Engineer: The surface to cover is mostly β-strands and their adjoining loops, on a DUF2642 domain-containing protein from Paenibacillaceae. The binder is a 67-residue miniprotein.

Target: MKITLKGRVKLQGSVKAKKAATAAPSLKTVRNVVRQEVRRAARRVSRRLEELRAGVRRDLRRELYSPRFAGFIGTAVANLQDNEFRQLAGQYLHRAVALNTTSGTVSGTLIRVGTDYVAVQESPSTLLLIPFRSVSAIRAI

Starting binder: DDDDDDDSAAVIYDESGNRYVVEFQPSSSGGGRSYLKIIQESDDDDGPPRPSPAIEELALELLLRLQ

Computed backbone of the complex, before any changes:
Amino acid sequence: MKITLKGRVKLQGSVKAKKAATAAPSLKTVRNVVRQEVRRAARRVSRRLEELRAGVRRDLRRELYSPRFAGFIGTAVANLQDNEFRQLAGQYLHRAVALNTTSGTVSGTLIRVGTDYVAVQESPSTLLLIPFRSVSAIRAI
Amino acid sequence: DDDDDDDSAAVIYDESGNRYVVEFQPSSSGGGRSYLKIIQESDDDDGPPRPSPAIEELALELLLRLQ
């Protein structure tokens, strides 16, 4: 018979303890048998909880090192970097600036800070739209 | 033929008929595009050549699609 926690409590265990001479077990003997059955059930539950904990830990670890989670973190970091640069660039609004970009250094007047880009007026006829990700440095000139 | 991988420029017109040439600047490291240069082709000095935010967003969408 397979071991079952669900409502199947057998009064056994310390029944092999000493018998005084009567057929009916004492209340102390019955109490000890019940206590042993509770301990066995508790151990079975504890083992299942450890198996669950180990499974959850393994699954969580697998997710944390997954490409999907790495992609999620990469996107979150990029958004935070954009927000930080947007605030920094805002300090230069309407000022003459120089920007180091992935295409070289450009300069002009910072006339707009968008969601993920800056607009720099290089000359009366030329406006630069520079995504934040293309900028490595900004300074006033 | 006209398979234009060298689409380094595009032309945009606004509601007023102003013509903007949009040039795409490549990254020095050779990985895609760096930024956009918008050239207004009016020699009228009525004020700074400032395309609307809608034109800016359109140009940026072109940049993203061409990467």

How do they meet?

Analyst: The binder's third strand pairs with the target backbone from S125 to L129. A binder loop lies against target T102 and S103, and a helix covers target R112, Y117, L129 and P131. Every residue above 100 in this discussion is the target's, and the rest are the binder's. The structures and binding changes are all computed, not measured.

Engineer: The first mutant combines S28L, L36Y, I38K and P49Y. S28 hydrogen-bonds to target T102, L36 and I38 pair with the target strand and touch L129, and P49 rests on S125. What happens?

Analyst: Predicted affinity is much lower, and the binder cannot be placed reliably. A bulky ring and a charge beside hydrophobic L129 are plausible causes, though no swap is isolated. The starting sequence remains the working design.

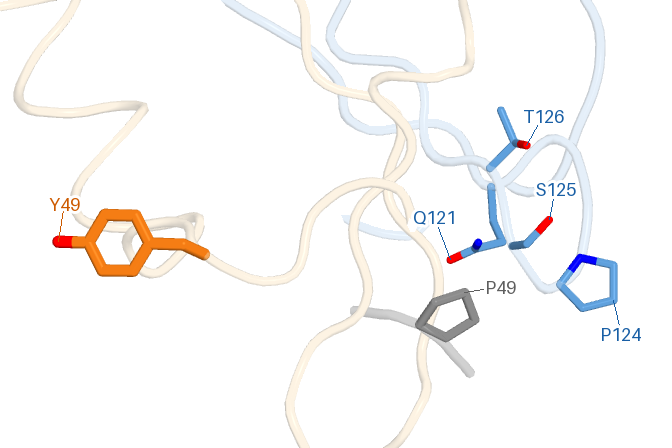
P49Y, laid onto the earlier pose near target Q121, P124, S125 and T126, with the old side chain gray, the new one orange and target residues blue. Each close-up shows one of several predicted models, with close polar atoms joined by dashes; some don't hold up in repeat predictions, and the text doesn't count them.

Engineer: Binder Y35 lies against target S103, V106, L128 and I130. What does Y35F do?

Analyst: Predicted affinity is about the same, so tyrosine stays. Phenylalanine reaches the same residues, which suggests that the hydroxyl adds little on this largely hydrophobic patch.

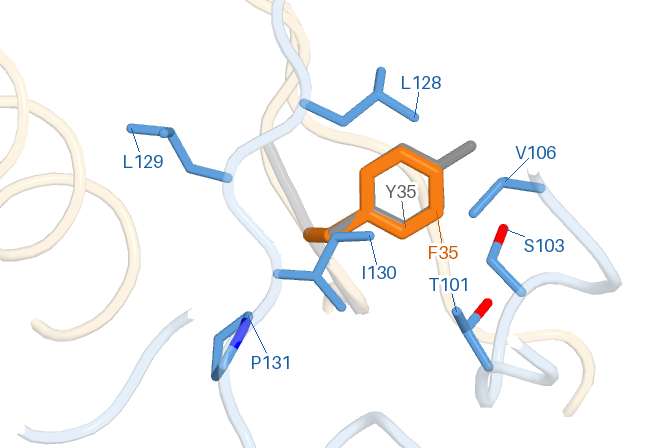
Y35F beside target S103, V106, L128 and I130.

Engineer: Next along the strand, L36 hydrogen-bonds to target L129 through the backbone and also presses against it. And L36A?

Analyst: Predicted affinity is much higher, and this becomes the working design. Alanine keeps the backbone bond but gives up the packing, while binder S34 gains a hydrogen bond to S103. Leucine may crowd the interface, with a smaller side chain letting the strands settle together.

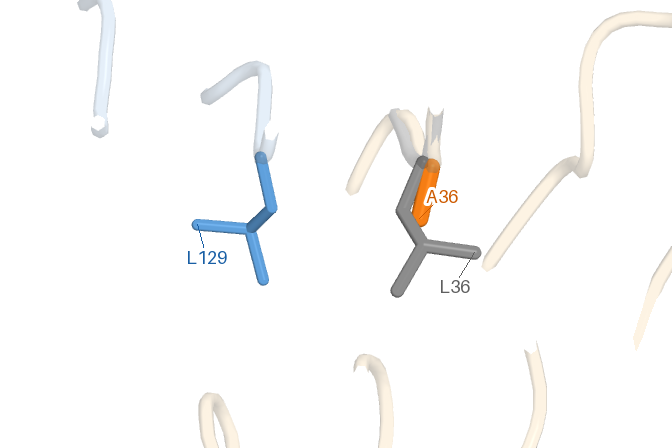
L36A next to target L129.

Engineer: With A36 in place, Y35 still touches the same patch. How does Y35F fare now?

Analyst: There is little change in predicted affinity, and the swap is dropped. The ring keeps its contacts, although S34 loses its new bond to S103. That bond alone therefore seems unlikely to explain the benefit of alanine.

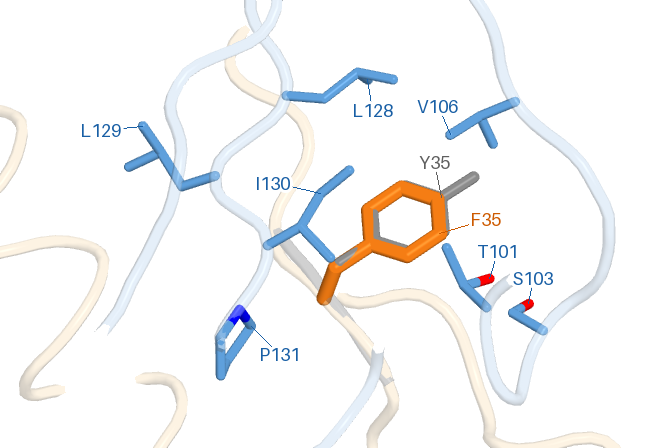
Y35F with target V106, L128 and I130 around it.

Engineer: Take Q25N, K37R, R50A and L63R. Q25 grazes target S103, and K37 forms a salt bridge with E122 while lying over T126 and L128. R50 touches I111 and hydrogen-bonds to Q121, and L63 in the helix meets P131.

Analyst: That mutant has lower predicted affinity and is set aside. N25 hydrogen-bonds to S103 and R37 keeps lysine's contacts, but A50 loses hold of the target and R63 only skims P131. The backbone bond from S28 to T102 also goes, amid other packing shifts. The losses probably outweigh the gains, but the blame cannot be divided.

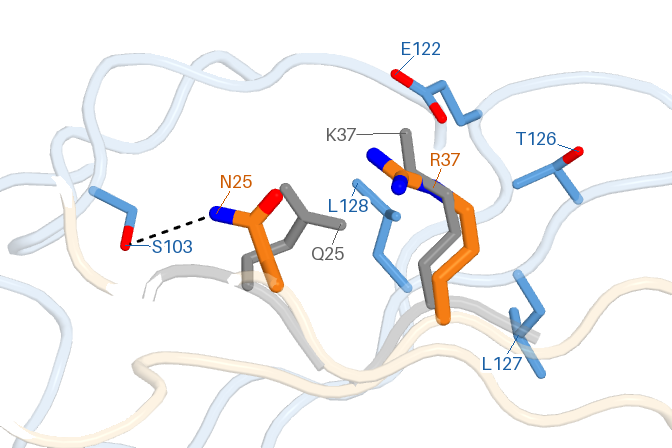
K37R and Q25N near target S103, E122, T126 and L128.

Engineer: What about A36Y, I38T, R50Y and Q67E? A36 and I38 pair with target L129 and L127, R50 reaches I111 and Q121, and the terminal Q67 has no lasting contact.

Analyst: Predicted affinity falls much lower, with no dependable binding arrangement, so the working design stands. My inference is that tyrosine overfills position 36, while threonine offers L129 less hydrophobic surface than isoleucine does.

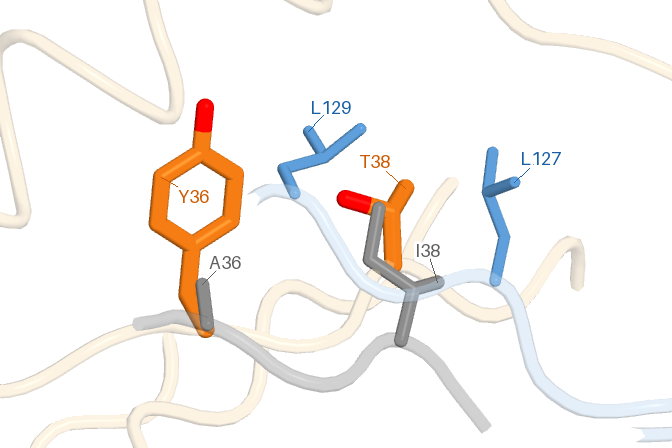
A36Y and I38T by target L127 and L129.

Engineer: Now P26L, Y35G, I38N and Q40S. The backbone of P26 bonds to target S103, Y35 covers the patch around L128, and I38 and Q40 pair with L127 and S125.

Analyst: The result is much lower predicted affinity, and the complex is too uncertain to read contacts from. Nothing is kept. Glycine removes the ring and tends to destabilize strands, and asparagine puts a polar group beside L129, so either could undermine the pairing.

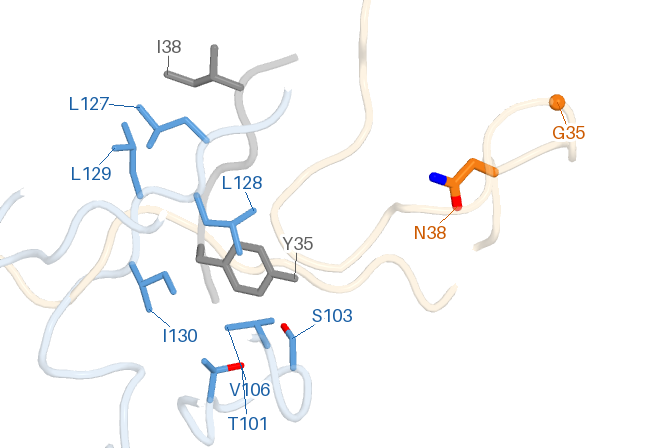
Y35G and I38N, laid onto the earlier pose near target V106, L127, L128, L129 and I130.

Engineer: Another mutant has P26Y, S27Q, I39Q and L60H. P26 has that bond to S103, S27 brushes T102 and S103, and I39 brushes S125 and T126. L60 sits against target Y117 and L129.

Analyst: Predicted affinity is lower, so the working design stays. Q27 and Q39 settle against T102 and T126, and H60 hydrogen-bonds to D116 while still touching Y117. However, position 60 leaves L129, position 26 loses its backbone bond, Y35 leaves S103 and K37 loses its salt bridge. The new polar contacts apparently fail to compensate.

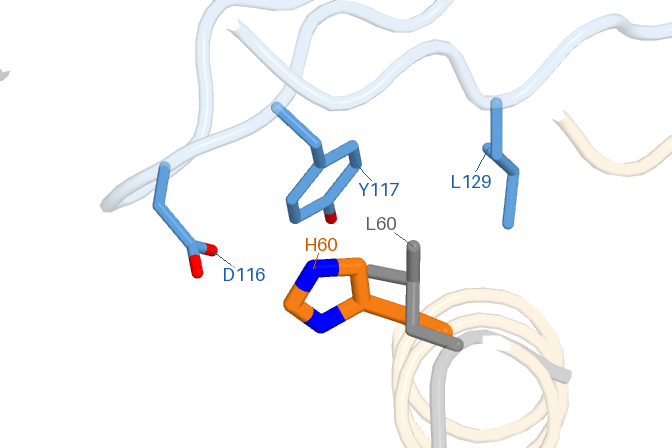
L60H among target D116, Y117 and L129.

Engineer: In the helix, E56 makes a salt bridge with target R112, hydrogen-bonds to Y117 and touches L127 and L129. What comes of E56Q?

Analyst: Predicted affinity hardly moves, and the swap is not adopted. Q56 retains only the L127 contact, and binder P51 loses its own contact there. The salt bridge may be worth little overall, as often happens when water competes for the charges.

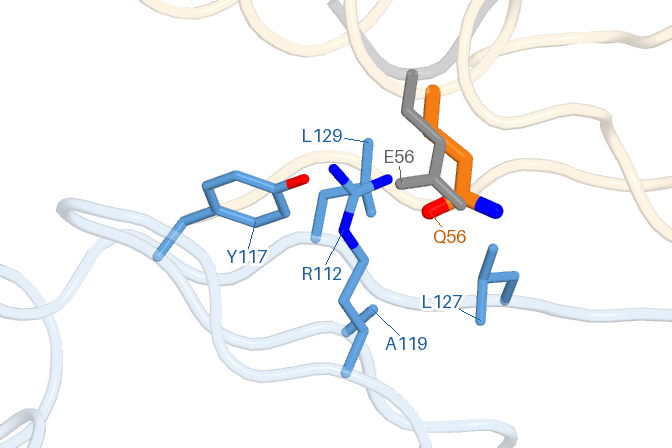
E56Q near target R112, Y117, L127 and L129.

Engineer: In the binder loop, S27 lightly touches target T102 and S103, and S28 bonds to the T102 backbone through both backbone and side chain. What of S27T with S28L?

Analyst: Predicted affinity is higher, and both swaps enter the working design. T27 rests on T102, while L28 keeps the backbone bond and leans on S103. Closer packing between the loops may outweigh the hydrogen bonds and packing that S34 gives up there, though neither swap can be credited alone.

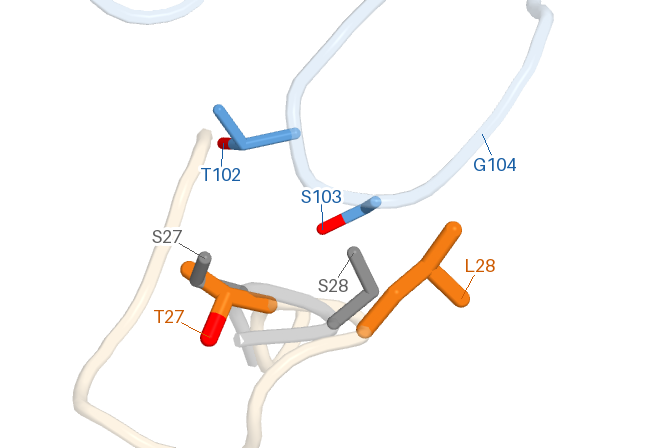
S28L and S27T against target T102, S103 and G104.

Engineer: Consider R33Y, K37R, Q40A and E56Q. R33 has no stable partner, K37 bridges to target E122, Q40 pairs with the S125 backbone, and E56 contacts R112, Y117 and L129.

Analyst: Together they give higher predicted affinity, and all carry forward. Y33 makes no lasting contact, while R37 and A40 preserve the earlier ones. Q56 hydrogen-bonds to R112 and touches L127 and L129, and Q25 replaces Y35 against S103. These modest shifts do not clearly explain the gain.

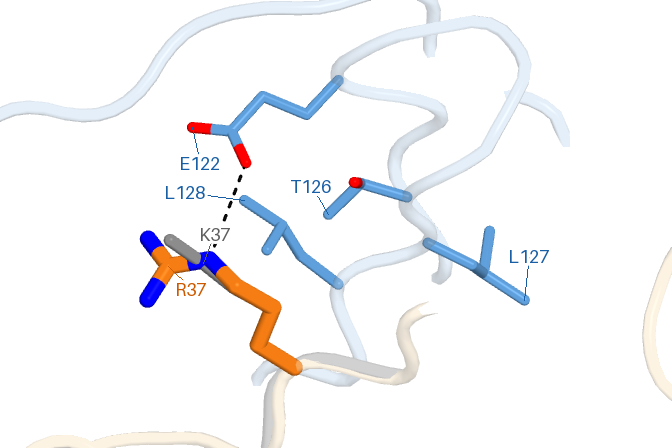
K37R beside target E122, T126 and L128.

Engineer: R37 now holds the salt bridge with target E122, and R50 lies on I111. What follows from R37M and R50S?

Analyst: Predicted affinity stays about level, so both arginines remain. M37 loses the bridge but still covers T126 and L128, and S50 has no persistent contact. A long side chain at 37 may matter more than its charge.

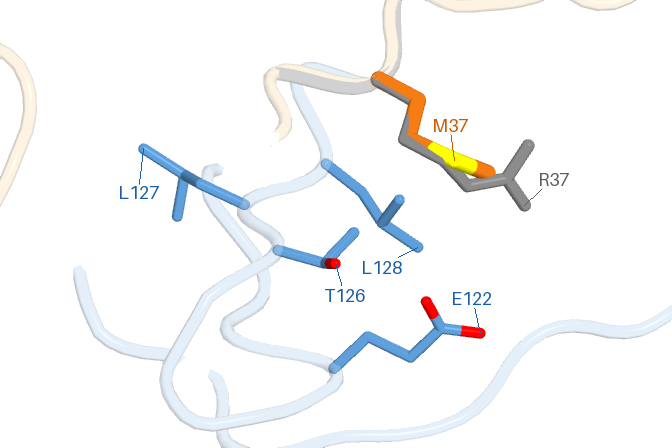
R37M beside target E122, T126 and L128.

Engineer: Next are P48E, Q56E, L60A and L63F. P48 touches target S125, Q56 meets R112, L127 and L129, L60 covers Y117 and L129, and L63 meets P131.

Analyst: Here predicted affinity is lower, and the mutant is discarded. E48 adds a bond to the S125 backbone, E56 restores the salt bridge, and F63 stays on P131. But A60 leaves Y117 and scarcely reaches L129, E56 also leaves L129, and P26 loses its bond to S103. Reduced hydrophobic cover from the helix is a likely contributor.

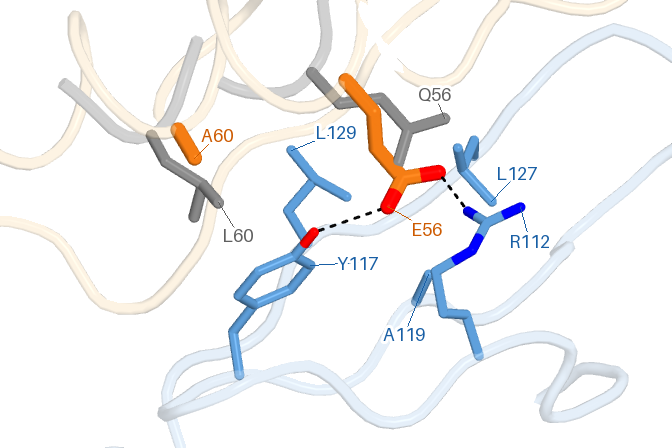
Q56E and L60A near target R112, Y117, L127 and L129.

Engineer: How about Y35F with P48M? Y35 currently touches target V106, L128 and I130, and P48 touches S125.

Analyst: Predicted affinity is essentially unchanged, and neither is kept. F35 covers the same patch and M48 extends to P124, an extra loop contact that seems to offer little.

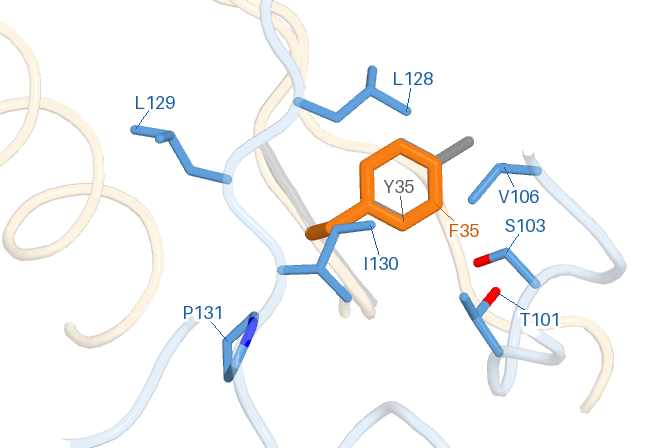
Y35F facing target V106, L128 and I130.

Engineer: L28 has its backbone bond to target T102 and lies against S103. What does L28A do?

Analyst: It leaves predicted affinity about where it is, so leucine stays. Alanine keeps the bond and loses the packing. The earlier gain in this loop therefore probably does not depend on leucine's bulk.

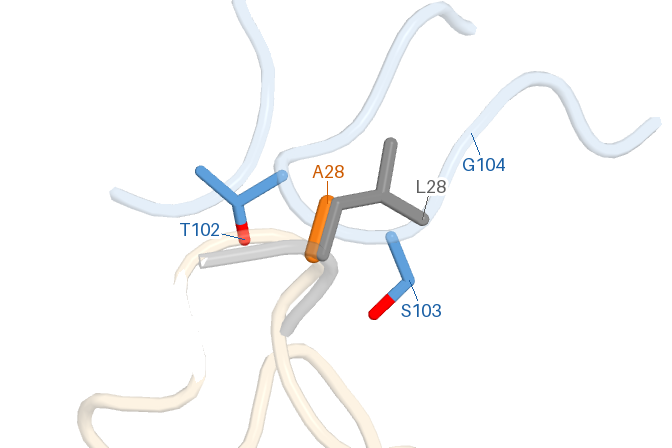
L28A by target T102, S103 and G104.

Engineer: And L28Q with R50N, replacing that same leucine and the arginine on target I111?

Analyst: Predicted affinity is similar, and the working design holds. Q28 keeps leucine's contacts, while N50 trades I111 for a hydrogen bond to Q121. Both positions appear tolerant.

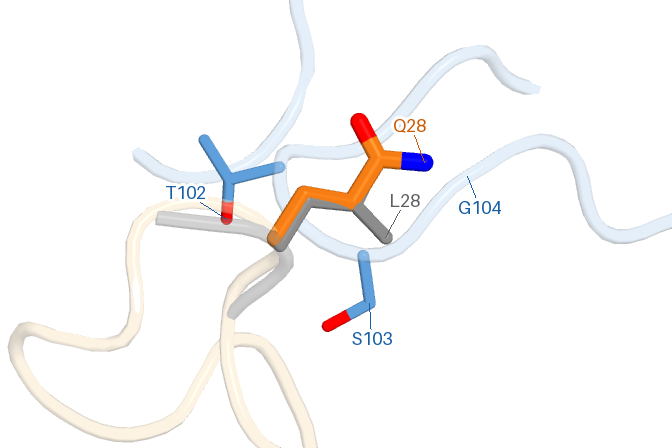
L28Q by target T102, S103 and G104.

Engineer: P48 sits in a binder loop against target S125. What about P48Y?

Analyst: No real difference in predicted affinity appears, so proline stays. Tyrosine touches P124 and S125 as methionine does, again suggesting that more contact with this turn earns little.

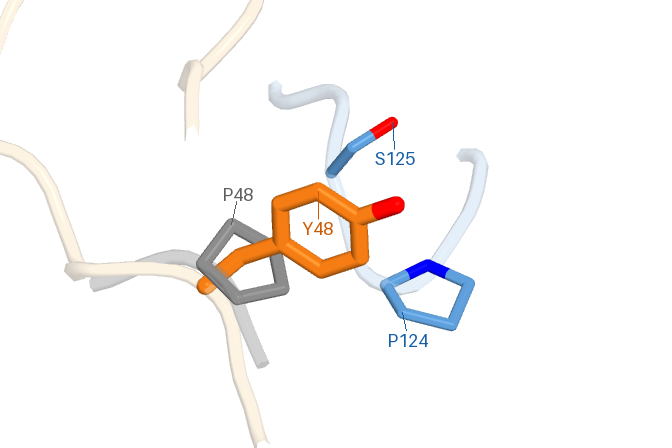
P48Y next to target P124 and S125.

Engineer: Which design comes out best overall?

Analyst: The working design with S27T, S28L, R33Y, L36A, K37R, Q40A and E56Q. Its predicted affinity is much higher than the starting binder's, and its interface is modelled with confidence.

Final binder: DDDDDDDSAAVIYDESGNRYVVEFQPTLSGGGYSYARIIAESDDDDGPPRPSPAIQELALELLLRLQ

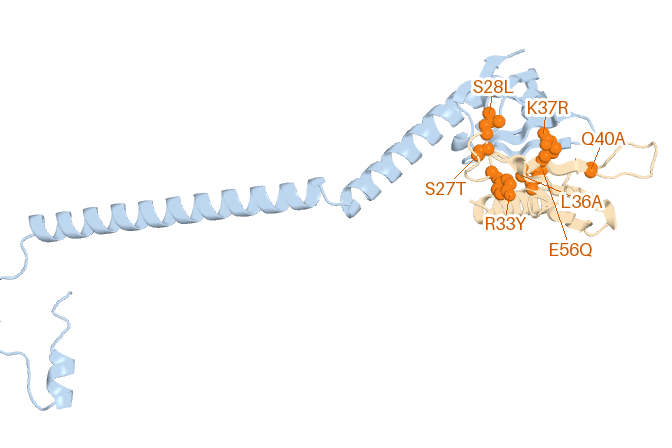
The whole final complex, with the target pale blue, the binder pale orange and side chains that differ from the start as orange spheres.

Engineer: So what does this target want from a binder?

Analyst: The predictions favor a strand whose backbone at 36, 38 and 40 pairs with target L129, L127 and S125. The clearest preference is for a small side chain at 36, where alanine beats leucine. They also support an aromatic ring at 35 over V106, L128 and I130, with isoleucine at 38 and leucine at 60 against L129, though the evidence against removing these comes from combined swaps.

In the loop, the predictions favor threonine at 27 together with a residue at 28 that keeps the backbone bond to T102, whether leucine, alanine or glutamine. Positions 48 and 50 accept varied side chains, and the salt bridges at 37 and 56 appear dispensable. The changes to avoid are those that accompany lower predicted affinity: bulk at 36, glycine at 35, polar or charged residues at 38, and small or polar residues at 60.